# A nanobody against a Flavobacteriaceae cytochrome c

The target is cytochrome c from Flavobacteriaceae, a member of a family of small heme proteins known for carrying electrons. The sequence used may be one domain of it. Every structure and every change in binding described here is a computer model's prediction, not an observation. Residues are numbered sequentially along each chain, not by an antibody scheme.

Target sequence: MSCNSGKKKDQSNVNSEKITISDSPVQKKVSESFKRGEEVFSNFCVTCHLPSGKGIPGNFPPLAGSDWLTDKRTESLRAIKYGLSGPIVVNGENYNNVMAAQGLSDQEVADVMNYISNSWGNTSKKEVTVEDVKALSK

Starting nanobody: QVQLVESGGGLVQAGGSLRLSCAASGIIFSIYTMAWYRQDPGKQRALVARIAPGGMAKYDDSVKGRFTISRDNAKNTVHLQMNSLKPEDTAVYYCNAELPAYRLDYWGQGTQVTVSS

Predicted structure:
């Protein structure tokens, strides 16, 4: 149930799904935080939430189009930093698996949240900063 | 059919090196966590090294600094470079592919590594 963790630093795949041509990133600059977050996602999150961010209904909640991410931004950050257990409802579906804390630094938590919040059609009103993550209590 | 095929094992003198390879077919390789485990007779398989889809590696303490895991997602291969081999490294080495989202866990047939004194 828990996602595995690893450490490494040399790969990303963000462009393969959305770009029919391989020359043009989104016109808005892709922040350095977003780029670092993609690497964090590939190392810690993708094996459970999948490259599409859709997860598995009933087992691993979606990140793509998630009402939980939108409505519970602080709880989402807490879940990444400290893990999550207990029942939640995401897009009307029940989930009760454990998401183990992955040992991410505060910078990595911020970066992966910025990646998630701006991937798969998700958009974010405000970039997450490392200070936002440091302020979390749990 | 999912297949993980190990190669590169054999007999080597202590202090020597071997490079294990594992070729994967029948999976979308780039989204699996790949690993090498080893097993002594009568014991449970023990993790040696693991590499995430993004390339992050973790190692058992007994092999840190001597072994290097790597992956080539274009060729669907994972490798274990084993340097400074010791007799204690003698074991059957298994390639493993794991994808928790679908509760998938695949194993190769293993390759013998024997390190003589």
């Amino acid at each position: 149930m828990s996602c595995n963790s690893g450490k490494k630093k040399d790969q990303s795949n963000v462009n393969s799904e959305k770009i029919t041509i391989s020359d043009s990133p989104v016109q808005k600059k892709v922040s350095e935080s977003f780029k670092r977050g993609e690497e964090v996602f590939s190392n810690f999150c993708v094996t459970c939430h999948l490259p599409s961010g859709k997860g598995i209904p009933g087992n691993f909640p979606p990140l793509a189009g998630s009402d939980w991410l939108t409505d519970k931004r602080t709880e989402s950050l807490r879940a990444i930093k400290y893990g999550l257990s207990g029942p939640i409802v995401v897009n009307g579906e029940n989930y009760n698996n454990v998401m183990a804390a992955q040992g991410l630094s505060d910078q990595e938590v911020a970066d992966v949240m910025n990646y998630i919040s701006n991937s798969w059609g998700n958009t974010s009103k405000k970039e997450v900063t490392v200070e936002d993550v440091k302020a979390l209590s749990k | 059919q999912v297949q993980l095929v190990e190669s590169g094992g054999g007999l080597v003198q202590a202090g020597g090196s071997l490079r294990l390879s594992c070729a994967a077919s029948g999976i979308i390789f780039s989204i699996y966590t790949m690993a090498w485990y080893r097993q002594d007779p009568g014991k449970q398989r023990a993790l040696v090294a693991r590499i995430a889809p993004g390339g992050m590696a973790k190692y058992d303490d007994s092999v840190k600094g001597r072994f290097t895991i790597s992956r080539d997602n274009a060729k669907n291969t994972v490798h274990l470079q084993m340097n400074s081999l010791k007799p204690e490294d003698t074991a059957v080495y298994y390639c493993n592919a794991e994808l928790p989202a679908y509760r998938l866990d695949y194993w190769g047939q293993g390759t013998q590594v024997t390190v003589s004194s």

The starting design is modelled with all three of its binding loops on the target, over a mostly helical patch around Ser42 to Cys48 and a nearby loop with Leu50, Pro51 and Ile56. From the first loop (CDR1), binder Ile31 sits against target Pro51. In the second (CDR2), Ala52 and Met56 rest on Asn43, Pro53 lies over Val46 and Thr47, and the backbones of Gly54, Gly55 and Met56 form hydrogen bonds with Ser42 and Asn43. In the third (CDR3), Leu99 and Pro100 cover Thr47, Ala101 pairs with Thr47 backbone to backbone, and Tyr102 lies against Leu50 and Ile56.

Each round makes one swap in the parent sequence, meaning the best design so far.

## Round 1: alanine 52 to glutamate

If alanine 52 is swapped to glutamate, binding to the target is likely to be much poorer. The parent sequence stays as it is. Ala52, in CDR2, makes a small contact with target Asn43. With glutamate there, the model no longer settles on a reliable way of docking. A likely reason is that a longer, charged side chain does not fit where a methyl group sat.

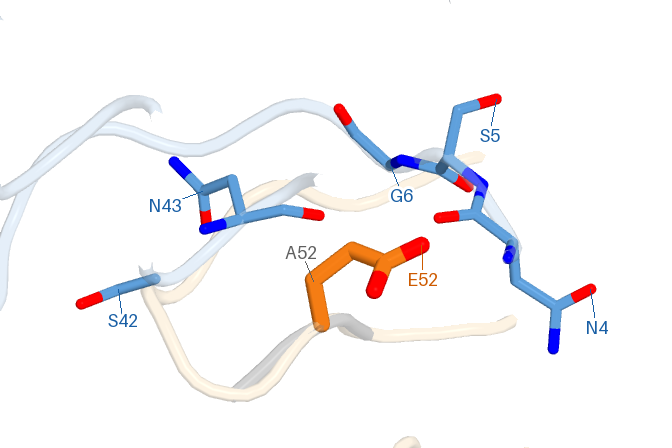
Alanine 52 to glutamate, with the old side chain in gray, the new one in orange and target residues, including Ser42 and Asn43, in blue, laid onto the earlier pose. Each close-up shows one of several predicted models, with close polar atoms joined by dashes; the text goes by what most predictions agree on, which may be fewer bonds.

## Round 2: proline 100 to histidine

In silico, the affinity of the variant with proline 100 swapped to histidine falls far below that of the parent sequence, which is kept. Pro100, in CDR3, covers target Thr47 and Cys48. The histidine version has no dependable predicted pose, so its own contacts cannot be read. Histidine is larger and more polar than proline, which may suit this close contact badly.

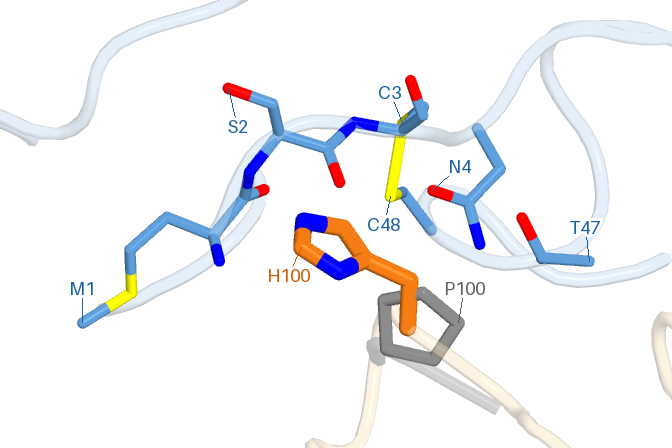
Proline 100 to histidine, laid onto the earlier pose beside target residues including Thr47 and Cys48.

## Round 3: leucine 99 to isoleucine

Introducing isoleucine at position 99 in place of leucine greatly lowers the binder's predicted affinity for the target, and leucine stays. Leu99, in CDR3, rests on target Thr47, and the swap leaves the model without a trustworthy placement. Both side chains are nonpolar and equal in size, so only their branching differs. The contacts do not show why that should matter so much.

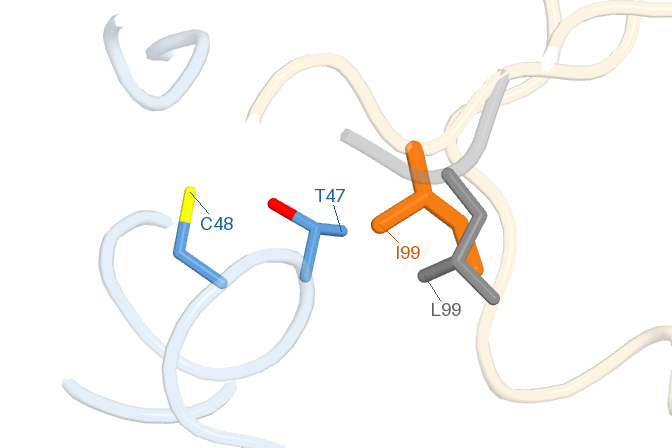
Leucine 99 to isoleucine, laid onto the earlier pose beside target Thr47 and Cys48.

## Round 4: tyrosine 102 to leucine

If tyrosine 102 is swapped to leucine, binding to the target is likely to be poorer. The parent sequence is unchanged. Tyr102, in CDR3, lies against target Leu50 and Ile56. Leucine is also nonpolar, yet the model loses confidence in the pose. The smaller side chain, lacking the aromatic ring, probably covers less of this greasy surface.

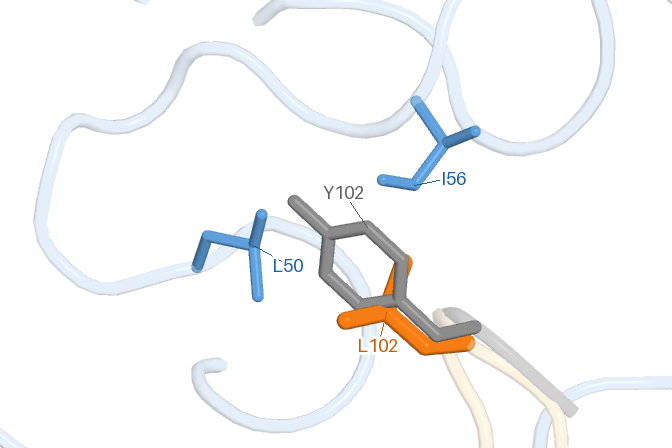
Tyrosine 102 to leucine, near target Leu50 and Ile56.

## Round 5: proline 100 to valine

In silico, the affinity of the variant with proline 100 swapped to valine improves over the parent sequence, so valine is carried forward. Val100 still covers target Thr47 and Cys48, and its backbone now also hydrogen-bonds to Thr47. The pose shifts: Ala101 gains contact with Ile56, while Pro53 gives up Thr47. The added backbone bonds may account for the gain, with a compact nonpolar side chain keeping the old contact.

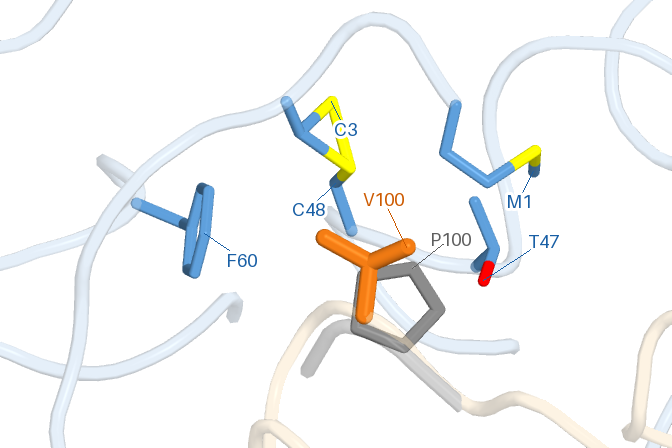
Proline 100 to valine, with the old binder laid onto the new pose, near target residues including Thr47 and Cys48.

## Round 6: glycine 54 to phenylalanine

Introducing phenylalanine at position 54 in place of glycine greatly lowers the binder's predicted affinity for the target. The parent sequence keeps its glycine. Gly54, in CDR2, has no side chain and meets target Asn43 through a backbone hydrogen bond. With phenylalanine, no pose can be relied on. The likely problem is bulk: a large ring has to go where the backbone itself lies close to the target.

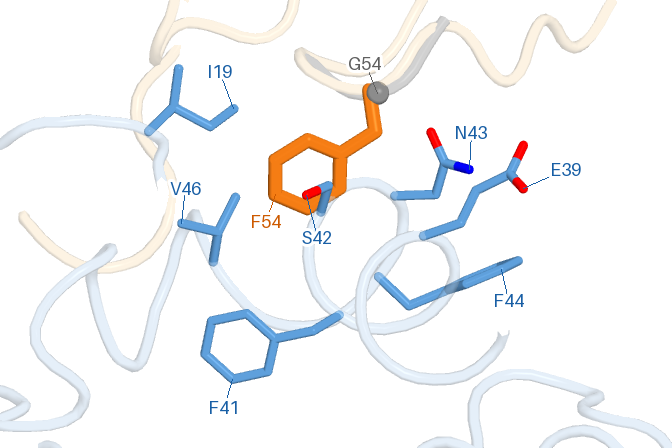
Glycine 54 to phenylalanine, laid onto the earlier pose beside target residues including Ser42 and Asn43.

## Round 7: alanine 101 to glycine

If alanine 101 is swapped to glycine, binding to the target is likely to be much poorer, and alanine stays. In the parent sequence, Ala101 pairs with target Thr47 through the backbone while its methyl group touches Cys48, Leu50 and Ile56. The glycine version gives no firm pose. Glycine has no methyl group to fill that nonpolar spot, which may be enough to unsettle the loop.

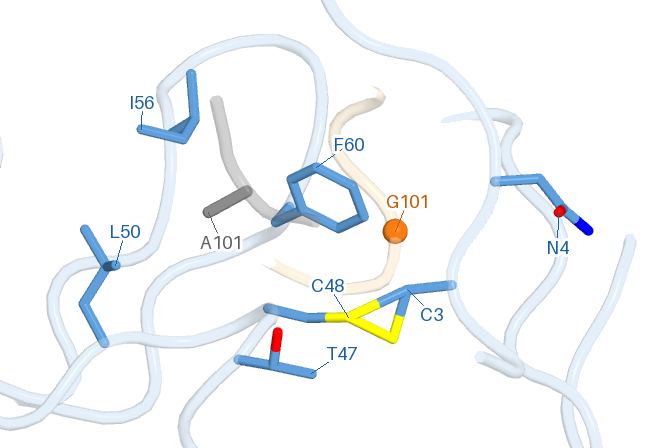
Alanine 101 to glycine, laid onto the earlier pose beside target residues including Thr47, Cys48, Leu50 and Ile56.

## Round 8: alanine 52 to glycine

In silico, the affinity of the variant with alanine 52 swapped to glycine drops far below that of the parent sequence, which is retained. The contact at stake is again the one between Ala52 and target Asn43. Glycine removes the methyl group that makes it, and the model finds no convincing pose. Taken with the glutamate result, this suggests a site where a small side chain is useful and a long charged one is not.

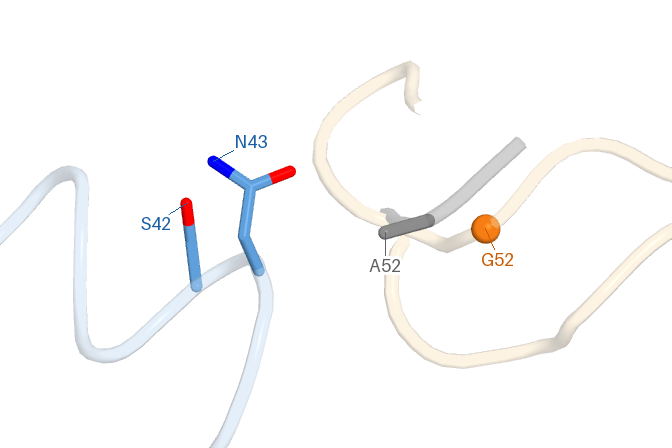
Alanine 52 to glycine, near target Ser42 and Asn43.

## Round 9: leucine 104 to alanine

Introducing alanine at position 104 in place of leucine keeps the binder's predicted affinity for the target about where it was. The swap is not carried forward. Leu104, near the end of CDR3, has no lasting contact with the target, and neither does alanine. The pose moves somewhat, but trimming a side chain that does not touch the target would be expected to cost little.

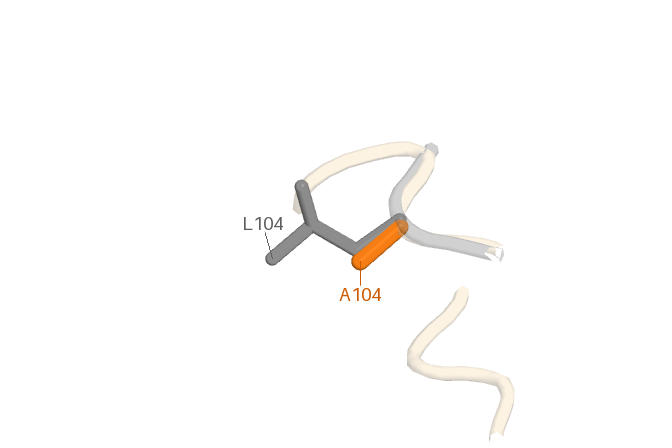
Leucine 104 to alanine, with the old binder laid onto the new pose; no target residue is close enough to be drawn.

## Round 10: proline 53 to glutamate

If proline 53 is swapped to glutamate, binding to the target is likely to be much poorer, so proline remains. Pro53, in CDR2, sits against target Val46. With glutamate the predicted pose is no longer dependable. Placing a negative charge against a nonpolar valine is a plausible cause.

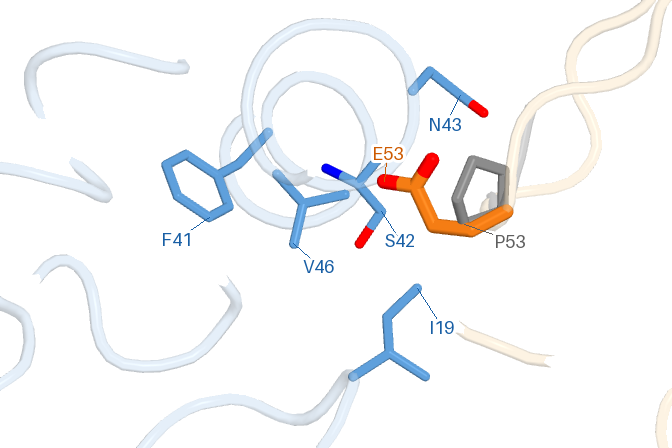
Proline 53 to glutamate, laid onto the earlier pose beside target residues including Asn43 and Val46.

## Round 11: threonine 33 to isoleucine

In silico, the affinity of the variant with threonine 33 swapped to isoleucine improves over the parent sequence, and isoleucine is carried forward. Thr33, in CDR1, has no steady contact with the target. Ile33 reaches target Thr47 and rests on it, as the pose shifts. The larger, nonpolar side chain probably adds buried surface beside the CDR3 contacts.

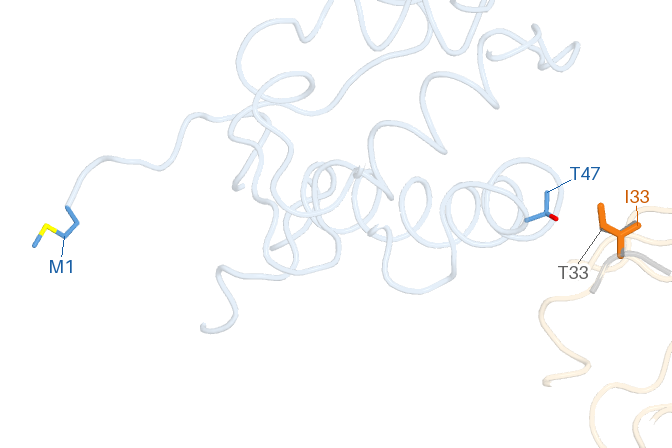
Threonine 33 to isoleucine, near target Met1 and Thr47.

## Round 12: valine 100 to proline

Introducing proline at position 100 in place of valine, now with Ile33 present, greatly lowers the binder's predicted affinity for the target. Valine stays in the parent sequence. Proline keeps contact with target Thr47 but loses Cys48 and the backbone hydrogen bonds to Thr47. Elsewhere, Pro53 regains Thr47 and Ala101 loses Ile56. The missing backbone bonds are the likeliest cost, in line with the earlier swap in the other direction.

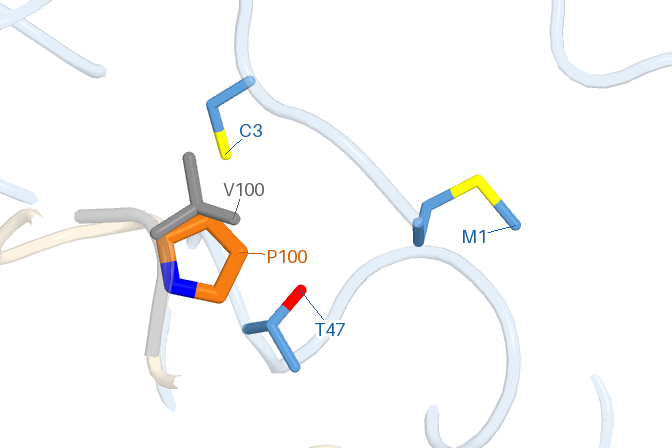
Valine 100 to proline, with the old binder laid onto the new pose, near target Met1, Cys3 and Thr47.

## Round 13: glutamate 98 to leucine

If glutamate 98 is swapped to leucine, binding to the target is likely to be better, and leucine is carried forward. The local contacts do not explain this, since both side chains only graze target Thr47. The changes lie elsewhere in a shifted pose: Ala101 reaches Phe60, and the Arg103 side chain hydrogen-bonds to the backbone of Gly6. Those gains may contribute, though how the swap brings them about is unclear.

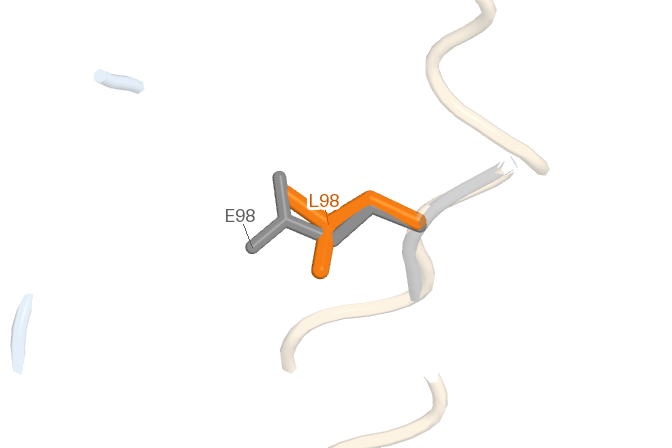
Glutamate 98 to leucine, with the old binder laid onto the new pose; no target residue is close enough to be drawn.

## Round 14: isoleucine 33 to glutamate

In silico, the affinity of the variant with isoleucine 33 swapped to glutamate falls far below that of the parent sequence, which keeps isoleucine. Ile33's contact with target Thr47 shrinks to almost nothing. The pose also shifts, costing Val100 its contact and backbone hydrogen bond with Thr47 and Arg103 its bond to Gly6, while Pro53 gains Thr47. A charged side chain is probably a poor substitute for a nonpolar one here.

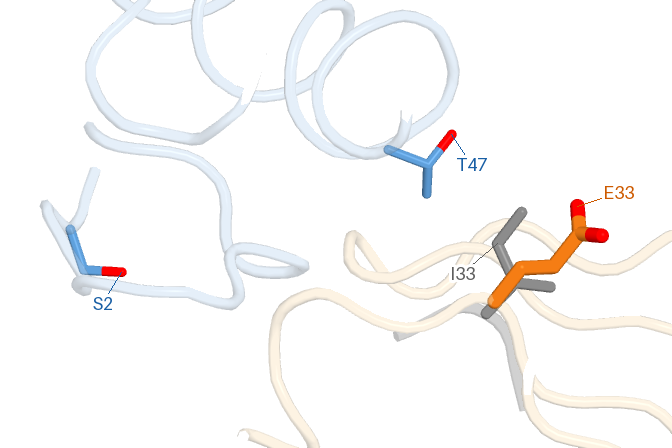
Isoleucine 33 to glutamate, near target Ser2 and Thr47.

## Round 15: isoleucine 33 to asparagine

Introducing asparagine at position 33 in place of isoleucine lowers the binder's predicted affinity for the target, and the parent sequence stands. Asparagine turns from target Thr47 to Met1. It is uncharged but still polar, so the loss fits the idea that this position favors a nonpolar side chain.

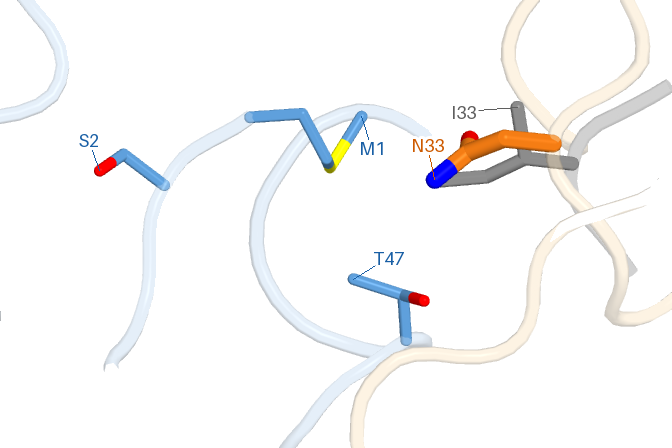
Isoleucine 33 to asparagine, near target Met1, Ser2 and Thr47.

## Round 16: glycine 54 to arginine

If glycine 54 is swapped to arginine, binding to the target is likely to be much poorer, so glycine is kept. Arginine does touch target Ser42 and Asn43, and the backbone bond to Asn43 survives, but the backbone pairing with Ser42 is gone. Val100 gains a backbone pairing with Thr47, while Pro53 loses Val46 and Ala101 loses Ile56 and Phe60. As with phenylalanine, added bulk seems to disturb a close backbone contact.

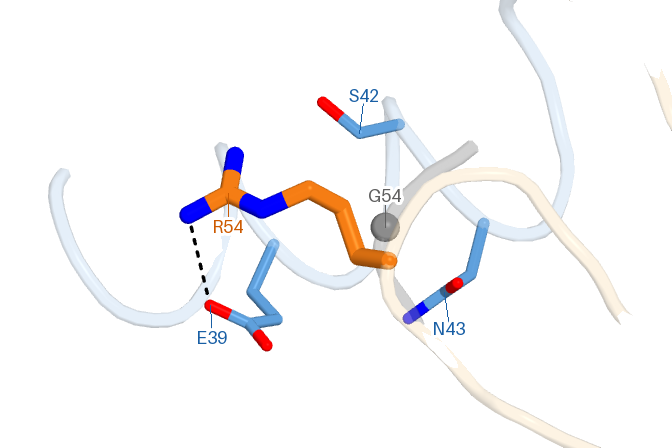
Glycine 54 to arginine, near target Glu39, Ser42 and Asn43.

## Round 17: valine 100 to proline

In silico, the affinity of the variant with valine 100 swapped to proline, this time with Leu98 also in place, declines relative to the parent sequence. Valine stays. Proline again holds target Thr47 but loses Cys48 and the backbone bond to Thr47; Pro53 gains Thr47 and Ala101 loses Ile56. The lost backbone bond again looks like the main cost.

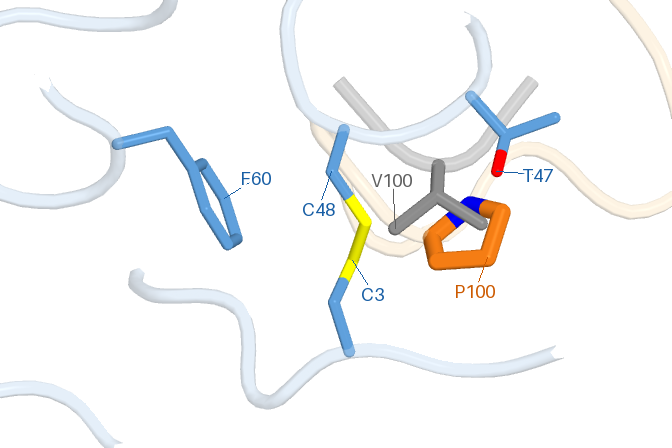
Valine 100 to proline, near target residues including Thr47 and Cys48.

## The final design

The best design carries three swaps from the start: threonine 33 to isoleucine, glutamate 98 to leucine and proline 100 to valine. Its affinity is predicted to be far better than the starting design's, and the model is confident in its interface.

Final nanobody: QVQLVESGGGLVQAGGSLRLSCAASGIIFSIYIMAWYRQDPGKQRALVARIAPGGMAKYDDSVKGRFTISRDNAKNTVHLQMNSLKPEDTAVYYCNALLVAYRLDYWGQGTQVTVSS

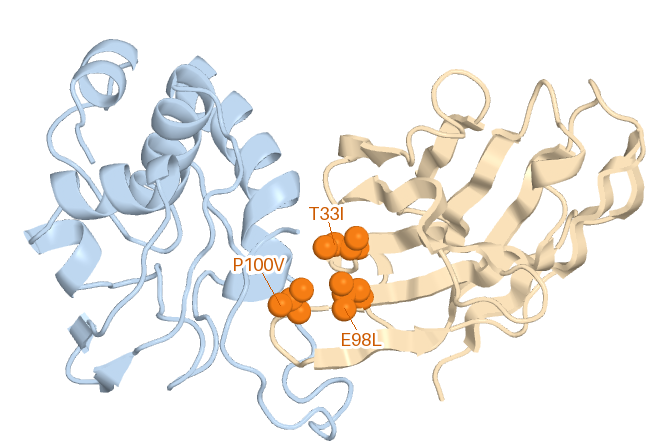
The whole final complex, with the target in pale blue, the binder in pale orange and the side chains that differ from the start as orange spheres.

## What this target wants from a binder

The predictions favor a snug, largely nonpolar CDR3 over target Thr47, Cys48, Leu50 and Ile56. Position 99 favors leucine, even over isoleucine. Position 100 favors valine, which pairs nonpolar contact with a backbone hydrogen bond to Thr47; proline falls short in each comparison, and histidine does badly. Position 101 favors alanine over glycine, and position 102 favors tyrosine over leucine.

In CDR2, the predictions favor small residues close to Ser42 and Asn43: alanine at 52, and glycine at 54, where both large side chains tried do badly. Proline at 53 is favored over glutamate beside Val46. In CDR1, position 33 favors nonpolar isoleucine against Thr47, ahead of threonine, asparagine and glutamate.

Two positions call for more caution. Leucine at 98 is predicted to help, but its contacts do not say why. Position 104 appears to tolerate alanine, so it may have room for changes made for other reasons. Above all, the predictions advise against negative charge at 33, 52 and 53, and against bulk at 54.